# Shaping an antibody interface against a DUF2314 protein

The target is a DUF2314 domain-containing protein from Hyphomicrobiales.

Target sequence: MSLRHAGAVLALGLCLTGTPAQADNIVKAPQNDRELAVAAGKAQASLSEFLKTAIPPAPGTGGHAVKVPLRQGGVTEWVWINGLTLKGADTVAGSLGNTPAIVKGFTPGQTIEVKRSEIVDWIYEKNGRMAGGYSVCVLIGRQKGAAGIAELKAAGFACD

The binder is an antibody Fv with the starting sequences: VH: EVQLVESGGGLVQPGGSLRLSCAASGFGIFYFPIHWVRQSPGKGLEWVARIEGYEDDTRYADSVKGRFTISADTSKNTAYLQMNSLRAEDTAIYYCSRSYLNPGEPLDYWGQGTLVTVSS VL: DIQMTQSPILLSASVGDRVTITCRASQDIYNFLAWYQQRTNGSPRLLIYSASRLHSGVPSRFSGSRSGTDFTLTISSLQPEDIADYYCQQIFDSTWTFGAGTKVEIK

Predicted complex (target, then binder):
């Protein structure tokens, strides 16, 4: 495990935002970080449309996931979950893809339930092009600069 | 449309080297990991290696560690498998395939395969 | 290493039969299992992922299920075009282990 790539998107955010991984995970990532807060706003604005595409998966689409908080002892880690289902009007459930890097007590495959209001990003692929992933644009921009953003745009991300 | 096309297979003597190419189209290999999977009559499907440009991460099966190197050129949208110190048991059809970056995602597109024969 | 024990190795059935293929994982892999089809001279093709989710474009006669570490691929009514080899794969850890395969043929 080179540098904790488990929970990949959140691990990238930790690498970009500095050394104290736990401080970066506590309510800070979308709420205290202006660029991530803007990304979360974009994701929230389009979440209902995404969920219609993801549950059940629309033909020709794949890779549907949402980015959600896992909390332990005052620490928050933002992770992707997939295999999405609806549980009532305001709750989304999905499966945790791997062991979180920071928080403990969560296992791969575990079902995670989250309120829609707590989802900070969504992502999927259609015909080779990615949609959503607004936080990915922020984190890769910090890590890899303009070259990374160019690669994401080539893959379909709307990084602006 | 998503496509993967392997090339570079052939006949090689034990101890020799060969480089396979996997040309991708319809998607970018920066965000979509590329895998090599091989298939032989006696062993079926065997995962070999994975590369993703997003985190600059590579992974190898124990059977090929130290002998094979996976790499990618995102400007050509092509992945490579450099195979050194080849052995008879490396004889197989080599497929490239892709997955989504998130863990736990399957191999959703596969190429046609390229045959590697290691024979004295 | 996670081993995937697939059975049967060979399955003979008639058109219209319900057929089942099983894989057993050597440890808990949760729902991180995929099924692939490979026709003669063809490449593998994804059928099922997350143990039970049907991949886009796959006929609805295919289904997958999980009970603990036991996984099942079912073809509800075998068709001639379903003659192929079938493989399971664990996608839980970084060894990505396949089962040994099941050849399905018509009697």
């Amino acid at each position: 495990m080179s540098l904790r790539h488990a929970g990949a998107v959140l691990a990238l955010g930790l690498c970009l935002t500095g050394t104290p991984a736990q401080a970066d995970n506590i309510v800070k990532a979308p709420q205290n970080d202006r660029e991530l807060a803007v990304a979360a706003g974009k994701a929230q604005a389009s979440l209902s449309e995404f969920l219609k595409t993801a549950i059940p998966p629309a033909p020709g689409t794949g890779g549907h996931a949402v980015k959600v908080p896992l909390r332990q002892g005052g620490v928050t880690e933002w992770v992707w979950i997939n295999g999405l289902t609806l549980k009532g009007a305001d709750t989304v459930a999905g499966s945790l893809g791997n062991t979180p890097a920071i928080v403990k007590g969560f296992t791969p495959g575990q079902t995670i339930e989250v309120k829609r209001s707590e989802i900070v990003d969504w992502i999927y692929e259609k015909n080779g092009r990615m949609a959503g992933g607004y936080s990915v644009c922020v984190l890769i921009g910090r890590q890899k600069g303009a070259a990374g953003i160019a690669e994401l745009k080539a893959a379909g991300f709307a990084c602006d | 449309e998503v496509q993967l096309v392997e090339s570079g297979g052939g006949l090689v003597q034990p101890g020799g080297s060969l480089r396979l190419s996997c040309a991708a189209s319809g998607f970018g290999i920066f965000y979509f990991p590329i895998h090599w999977v091989r298939q032989s009559p006696g062993k079926g499907l065997e995962w070999v290696a994975r590369i993703e440009g997003y985190e600059d991460d590579t992974r190898y099966a124990d059977s090929v560690k130290g002998r094979f190197t996976i790499s990618a050129d995102t400007s050509k949208n092509t992945a490579y498998l450099q195979m050194n110190s080849l052995r008879a048991e490396d004889t197989a059809i080599y497929y490239c395939s892709r997955s989504y970056l998130n863990p736990g995602e399957p191999l959703d597109y596969w190429g046609q395969g390229t045959l590697v024969t290691v024979s004295s | 290493d996670i081993q995937m024990t697939q059975s049967p190795i060979l399955l003979s059935a008639s058109v219209g039969d319900r057929v089942t293929i099983t894989c057993r994982a050597s440890q808990d892999i949760y729902n991180f299992l995929a099924w692939y089809q490979q026709r003669t001279n063809g490449s593998p093709r994804l059928l099922i992922y997350s143990a039970s989710r049907l991949h886009s474009g796959v006929p609805s006669r295919f289904s997958g299920s999980r009970s603990g570490t036991d996984f099942t691929l079912t073809i509800s009514s075998l068709q001639p075009e379903d003659i192929a080899d079938y493989y399971c794969q664990q996608i839980f850890d970084s060894t990505w282990t396949f089962g040994a395969g099941t050849k399905v043929e018509i009697k």

Numbering runs sequentially along each chain, without an antibody scheme. At one side of the site, the light chain meets the target's P108 and G109. The heavy chain covers the target's polar N82 and E125, its nonpolar M130 and F157, and a helical region that includes I140 and E151. All structures and binding outcomes here are computed rather than measured.

Each step makes one replacement in the incumbent, the best design so far.

## 1. Heavy P103→D

Heavy P103, in CDR-H3, rests against target N98. Against the incumbent, the P103→D variant loses on predicted affinity, so proline stays.

The variant cannot be placed reliably, which leaves its contacts unknown. Proline restricts the backbone, and aspartate may loosen the loop while adding a charge.

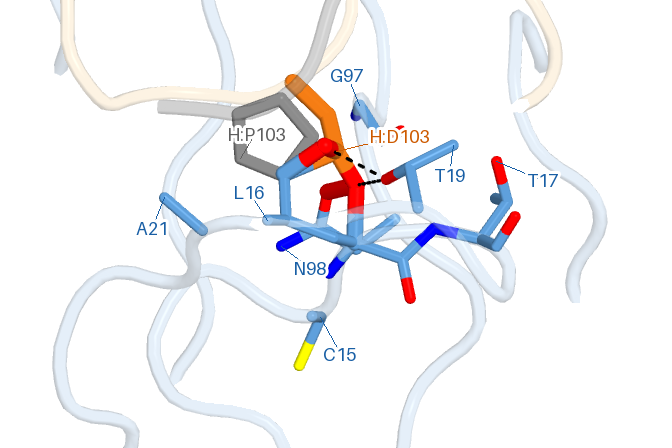
Heavy P103→D near target G97 and N98, with the old side chain gray, the new one orange and target residues blue. The close-ups each come from a single predicted structure, whose polar contacts are dashed; the text follows the consensus of the predictions, so the two can differ.

## 2. Light S56→T

Light S56, in CDR-L2, only grazes target P59 and G60. S56→T is predicted to make the antibody bind worse, and serine is kept.

No dependable pose emerges. Threonine adds a methyl group near the backbone, but such faint original contacts do not explain the loss.

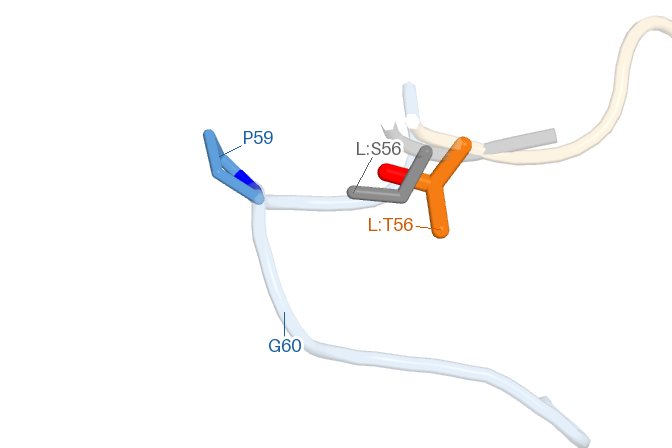
Light S56→T beside target P59 and G60.

## 3. Light F92→Y

Light F92, in CDR-L3, lies against target P108. The predicted change in binding for F92→Y is an increase, and this variant becomes the incumbent.

Tyrosine keeps the contact with target P108, and the pose shifts. Both aromatic rings suit a proline surface. The hydroxyl may be favorable at a partly exposed edge, though no new hydrogen bond accounts for the gain.

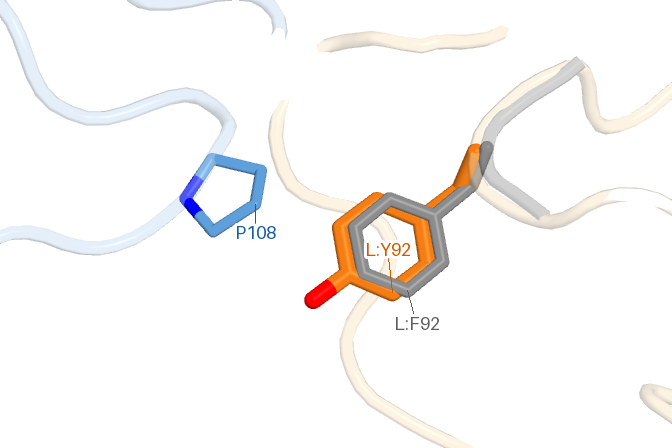
Light F92→Y beside target P108.

## 4. Heavy G104→H

Heavy G104, in CDR-H3, has no consistent contact with the target. Once G104→H is made, the binder is expected to grip far more loosely than the incumbent does. Glycine stays.

The modelled complex is uncertain. The loop may need glycine's backbone freedom, or lack room for a ring. A residue can matter without touching the target.

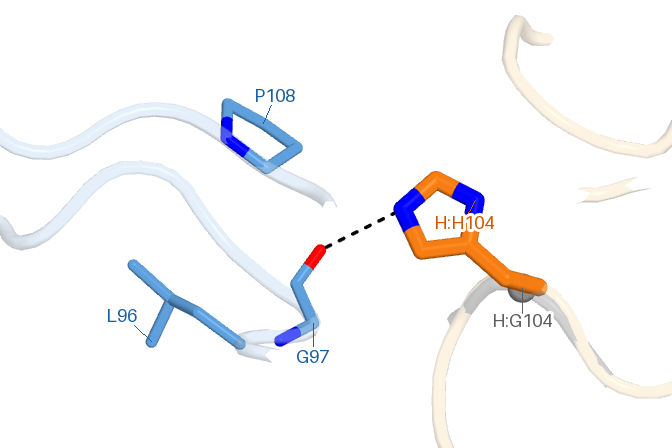
Heavy G104→H with target L96, G97 and P108.

## 5. Light Y30→D

Light Y30, in CDR-L1, covers target P108 and G109. The Y30→D variant loses heavily to the incumbent on predicted affinity and is set aside.

Its placement is unresolved. A short, charged side chain is probably a poor substitute for a broad ring over proline and glycine, which offer no countercharge.

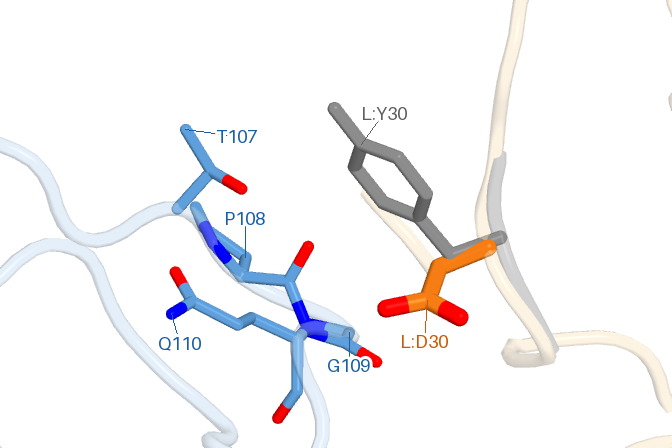
Light Y30→D, laid onto the earlier design's pose, with target T107, P108, G109 and Q110.

## 6. Heavy L101→Y

Heavy L101, in CDR-H3, leans on target L16 and T17. L101→Y is predicted to leave binding about the same, so the incumbent keeps leucine.

Tyrosine merely brushes target R4. As the pose shifts, heavy F30 meets target K144, heavy Y54 meets target V136, and heavy D56 forms a salt bridge with target K144. These gains may simply offset the lost local packing.

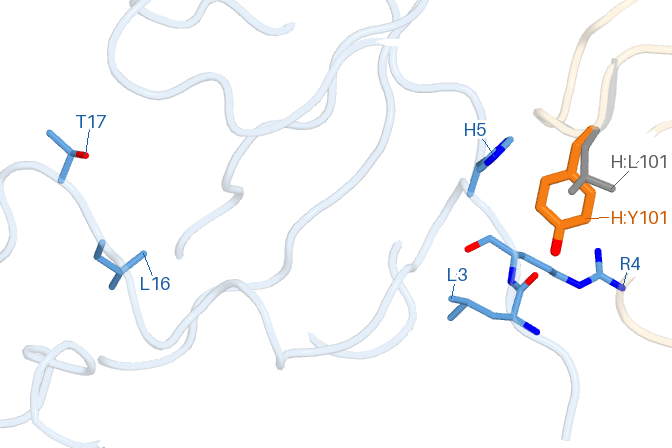
Heavy L101→Y with target R4, L16 and T17.

## 7. Light Y30→L

Light Y30 still sits over target P108 and G109. For Y30→L, the computed change in binding is a large decrease, and tyrosine remains.

There is no trustworthy pose to inspect. Since nonpolar leucine fares badly as well as aspartate, charge cannot be the whole explanation. This position seems to need tyrosine's flat ring, its reach or its hydroxyl.

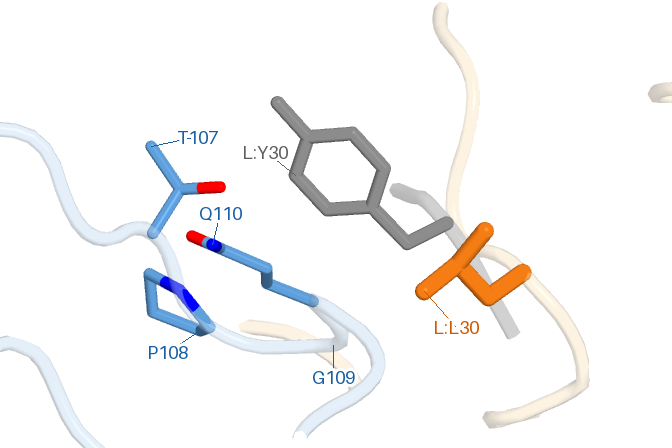
Light Y30→L with target T107, P108, G109 and Q110.

## 8. Light F32→G

Light F32, in CDR-L1, contacts target G97, P108 and G109. With F32→G, the binder is expected to hold the target much more loosely than the incumbent does, so the replacement is dropped.

The model settles on no clear arrangement. Removing the side chain probably leaves a gap beside target P108 and may make the binder's loop more flexible.

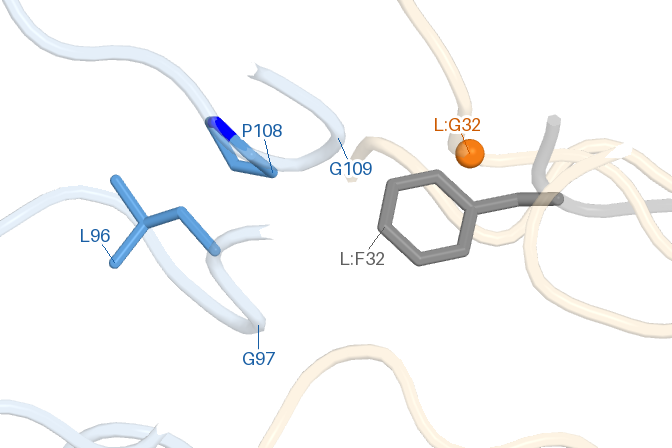
Light F32→G with target L96, G97, P108 and G109.

## 9. Light F32→L

The same light F32, against target G97, P108 and G109, now becomes leucine. The F32→L variant wins on predicted affinity by a wide margin and is the new incumbent.

Leucine retains only the contact with target P108. The pose shifts, and heavy E55 gains a hydrogen bond to target Q143 while heavy T74 loses one to target E151. Taken with the glycine result, this suggests that nonpolar bulk is needed, but that a side chain smaller than phenylalanine lets the whole Fv seat better.

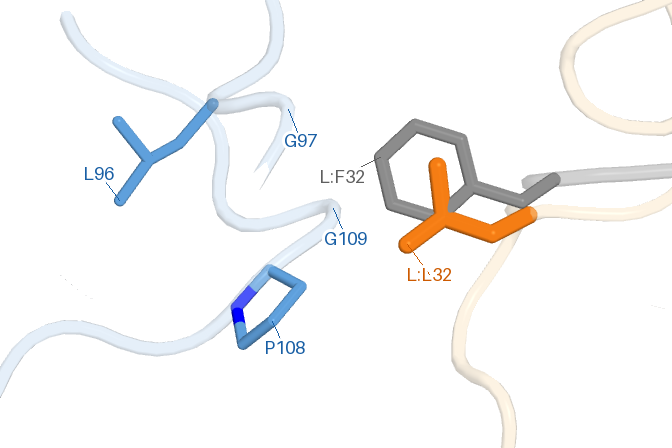
Light F32→L with target L96, G97, P108 and G109.

## 10. Heavy N102→L

Heavy N102, in CDR-H3, nestles against target W80. N102→L is predicted to make the antibody bind far worse, and asparagine stays.

The new contacts cannot be assigned. Although leucine looks a natural partner for tryptophan, asparagine's flat, polar amide may fit better or help maintain the loop's shape.

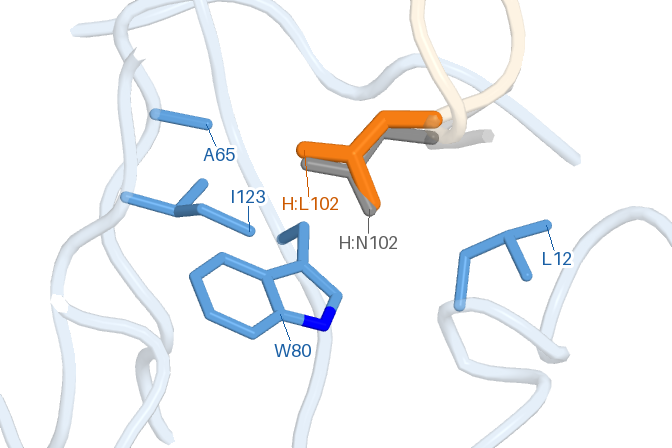
Heavy N102→L with target L12, A65, W80 and I123.

## 11. Heavy F32→K

Heavy F32, in CDR-H1, presses on target E125 and M130. The computed effect of F32→K is a steep decrease in binding, so phenylalanine is retained.

No reliable pose is found. Lysine could in principle pair with target E125, but heavy R98 already does so in the incumbent. Losing the ring against target M130 probably costs more than another charge can return.

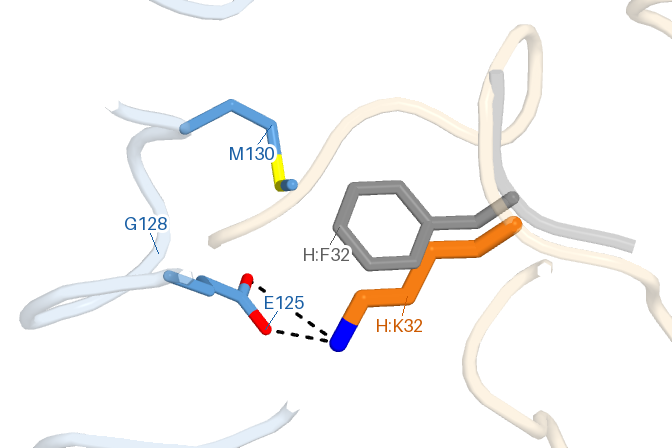
Heavy F32→K with target E125, G128 and M130.

## 12. Heavy Y31→N

Heavy Y31, in CDR-H1, fits against target I123, M130 and F157. After Y31→N, the expected grip is far looser than the incumbent's, and tyrosine stays.

The variant's position on the target is uncertain. Asparagine is likely too short and polar to cover this hydrophobic patch.

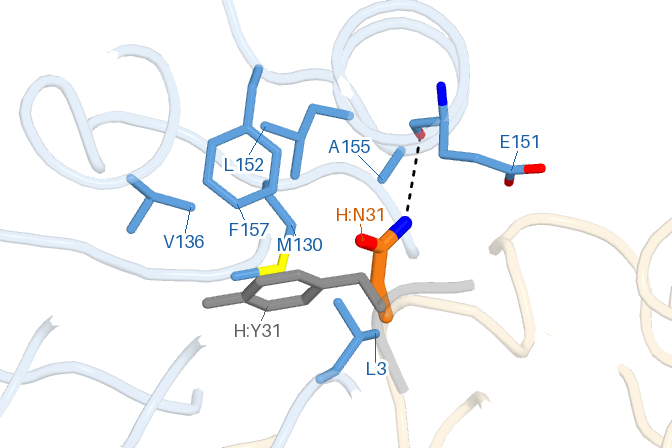
Heavy Y31→N with target M130, V136, L152 and F157.

## 13. Heavy E105→D

Heavy E105, in CDR-H3, hydrogen-bonds to target N82. Against the incumbent, the E105→D variant loses badly on predicted affinity, so glutamate is kept.

No convincing complex results. Aspartate has the same charge but is one methylene shorter, suggesting that reach toward target N82 matters.

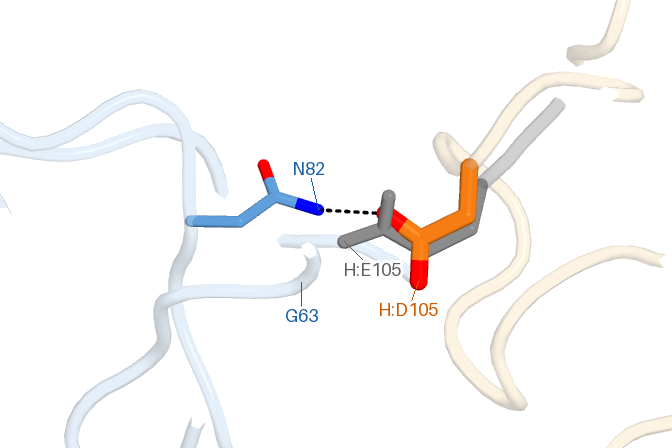
Heavy E105→D with target G63 and N82.

## 14. Heavy G28→R

Heavy G28, in CDR-H1, makes no lasting contact with the target. G28→R is predicted to make the antibody bind better, and the variant becomes the incumbent.

Arginine forms a salt bridge with target E151 and lies along target A154 and A155. Heavy F30 also gains contact with target G148. Arginine probably suits this helix because its charged tip meets the glutamate while its long stem covers the alanines.

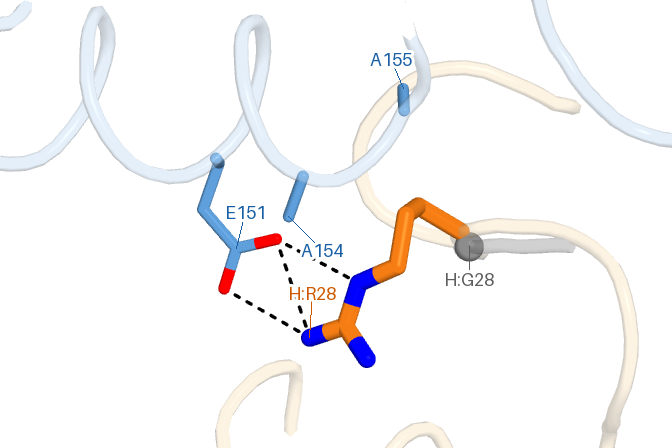
Heavy G28→R with target E151, A154 and A155.

## The resulting design

The best design carries light F92→Y, light F32→L and heavy G28→R. It is predicted to bind far better than the starting design, and its interface is modelled with confidence.

Final sequences: VH: EVQLVESGGGLVQPGGSLRLSCAASGFRIFYFPIHWVRQSPGKGLEWVARIEGYEDDTRYADSVKGRFTISADTSKNTAYLQMNSLRAEDTAIYYCSRSYLNPGEPLDYWGQGTLVTVSS VL: DIQMTQSPILLSASVGDRVTITCRASQDIYNLLAWYQQRTNGSPRLLIYSASRLHSGVPSRFSGSRSGTDFTLTISSLQPEDIADYYCQQIYDSTWTFGAGTKVEIK

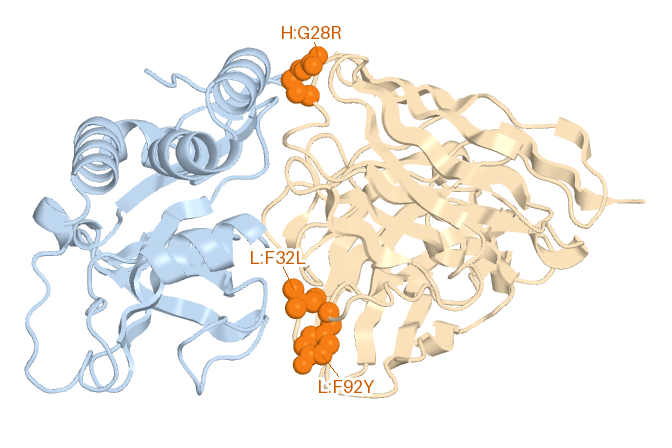
The whole final complex, with the target pale blue, the binder pale orange and side chains that differ from the start as orange spheres.

## What this target wants from a binder

Around target P108, the predictions favor tyrosines at light 30 and 92 and a medium-sized nonpolar side chain, leucine, at light 32. Around target M130, they favor aromatic rings at heavy 31 and 32. Beside target E151, they favor a long, positive side chain at heavy 28.

In CDR-H3, they favor heavy N102 against target W80, heavy P103 and G104 probably for loop shape, and heavy E105 with the length to reach target N82. Heavy R98 and Y100 engage target E125, while heavy F30, Y54 and E55 meet the helical region, although no step tests these positions.

The predictions argue against stripping side chains from the nonpolar patches, trading contacting rings for charges, shortening heavy E105 or adding bulk at heavy G104. They also discourage applying one rule everywhere: exchanging an aromatic residue for leucine is strongly favored at light 32 and strongly disfavored at light 30, though both face the same target proline.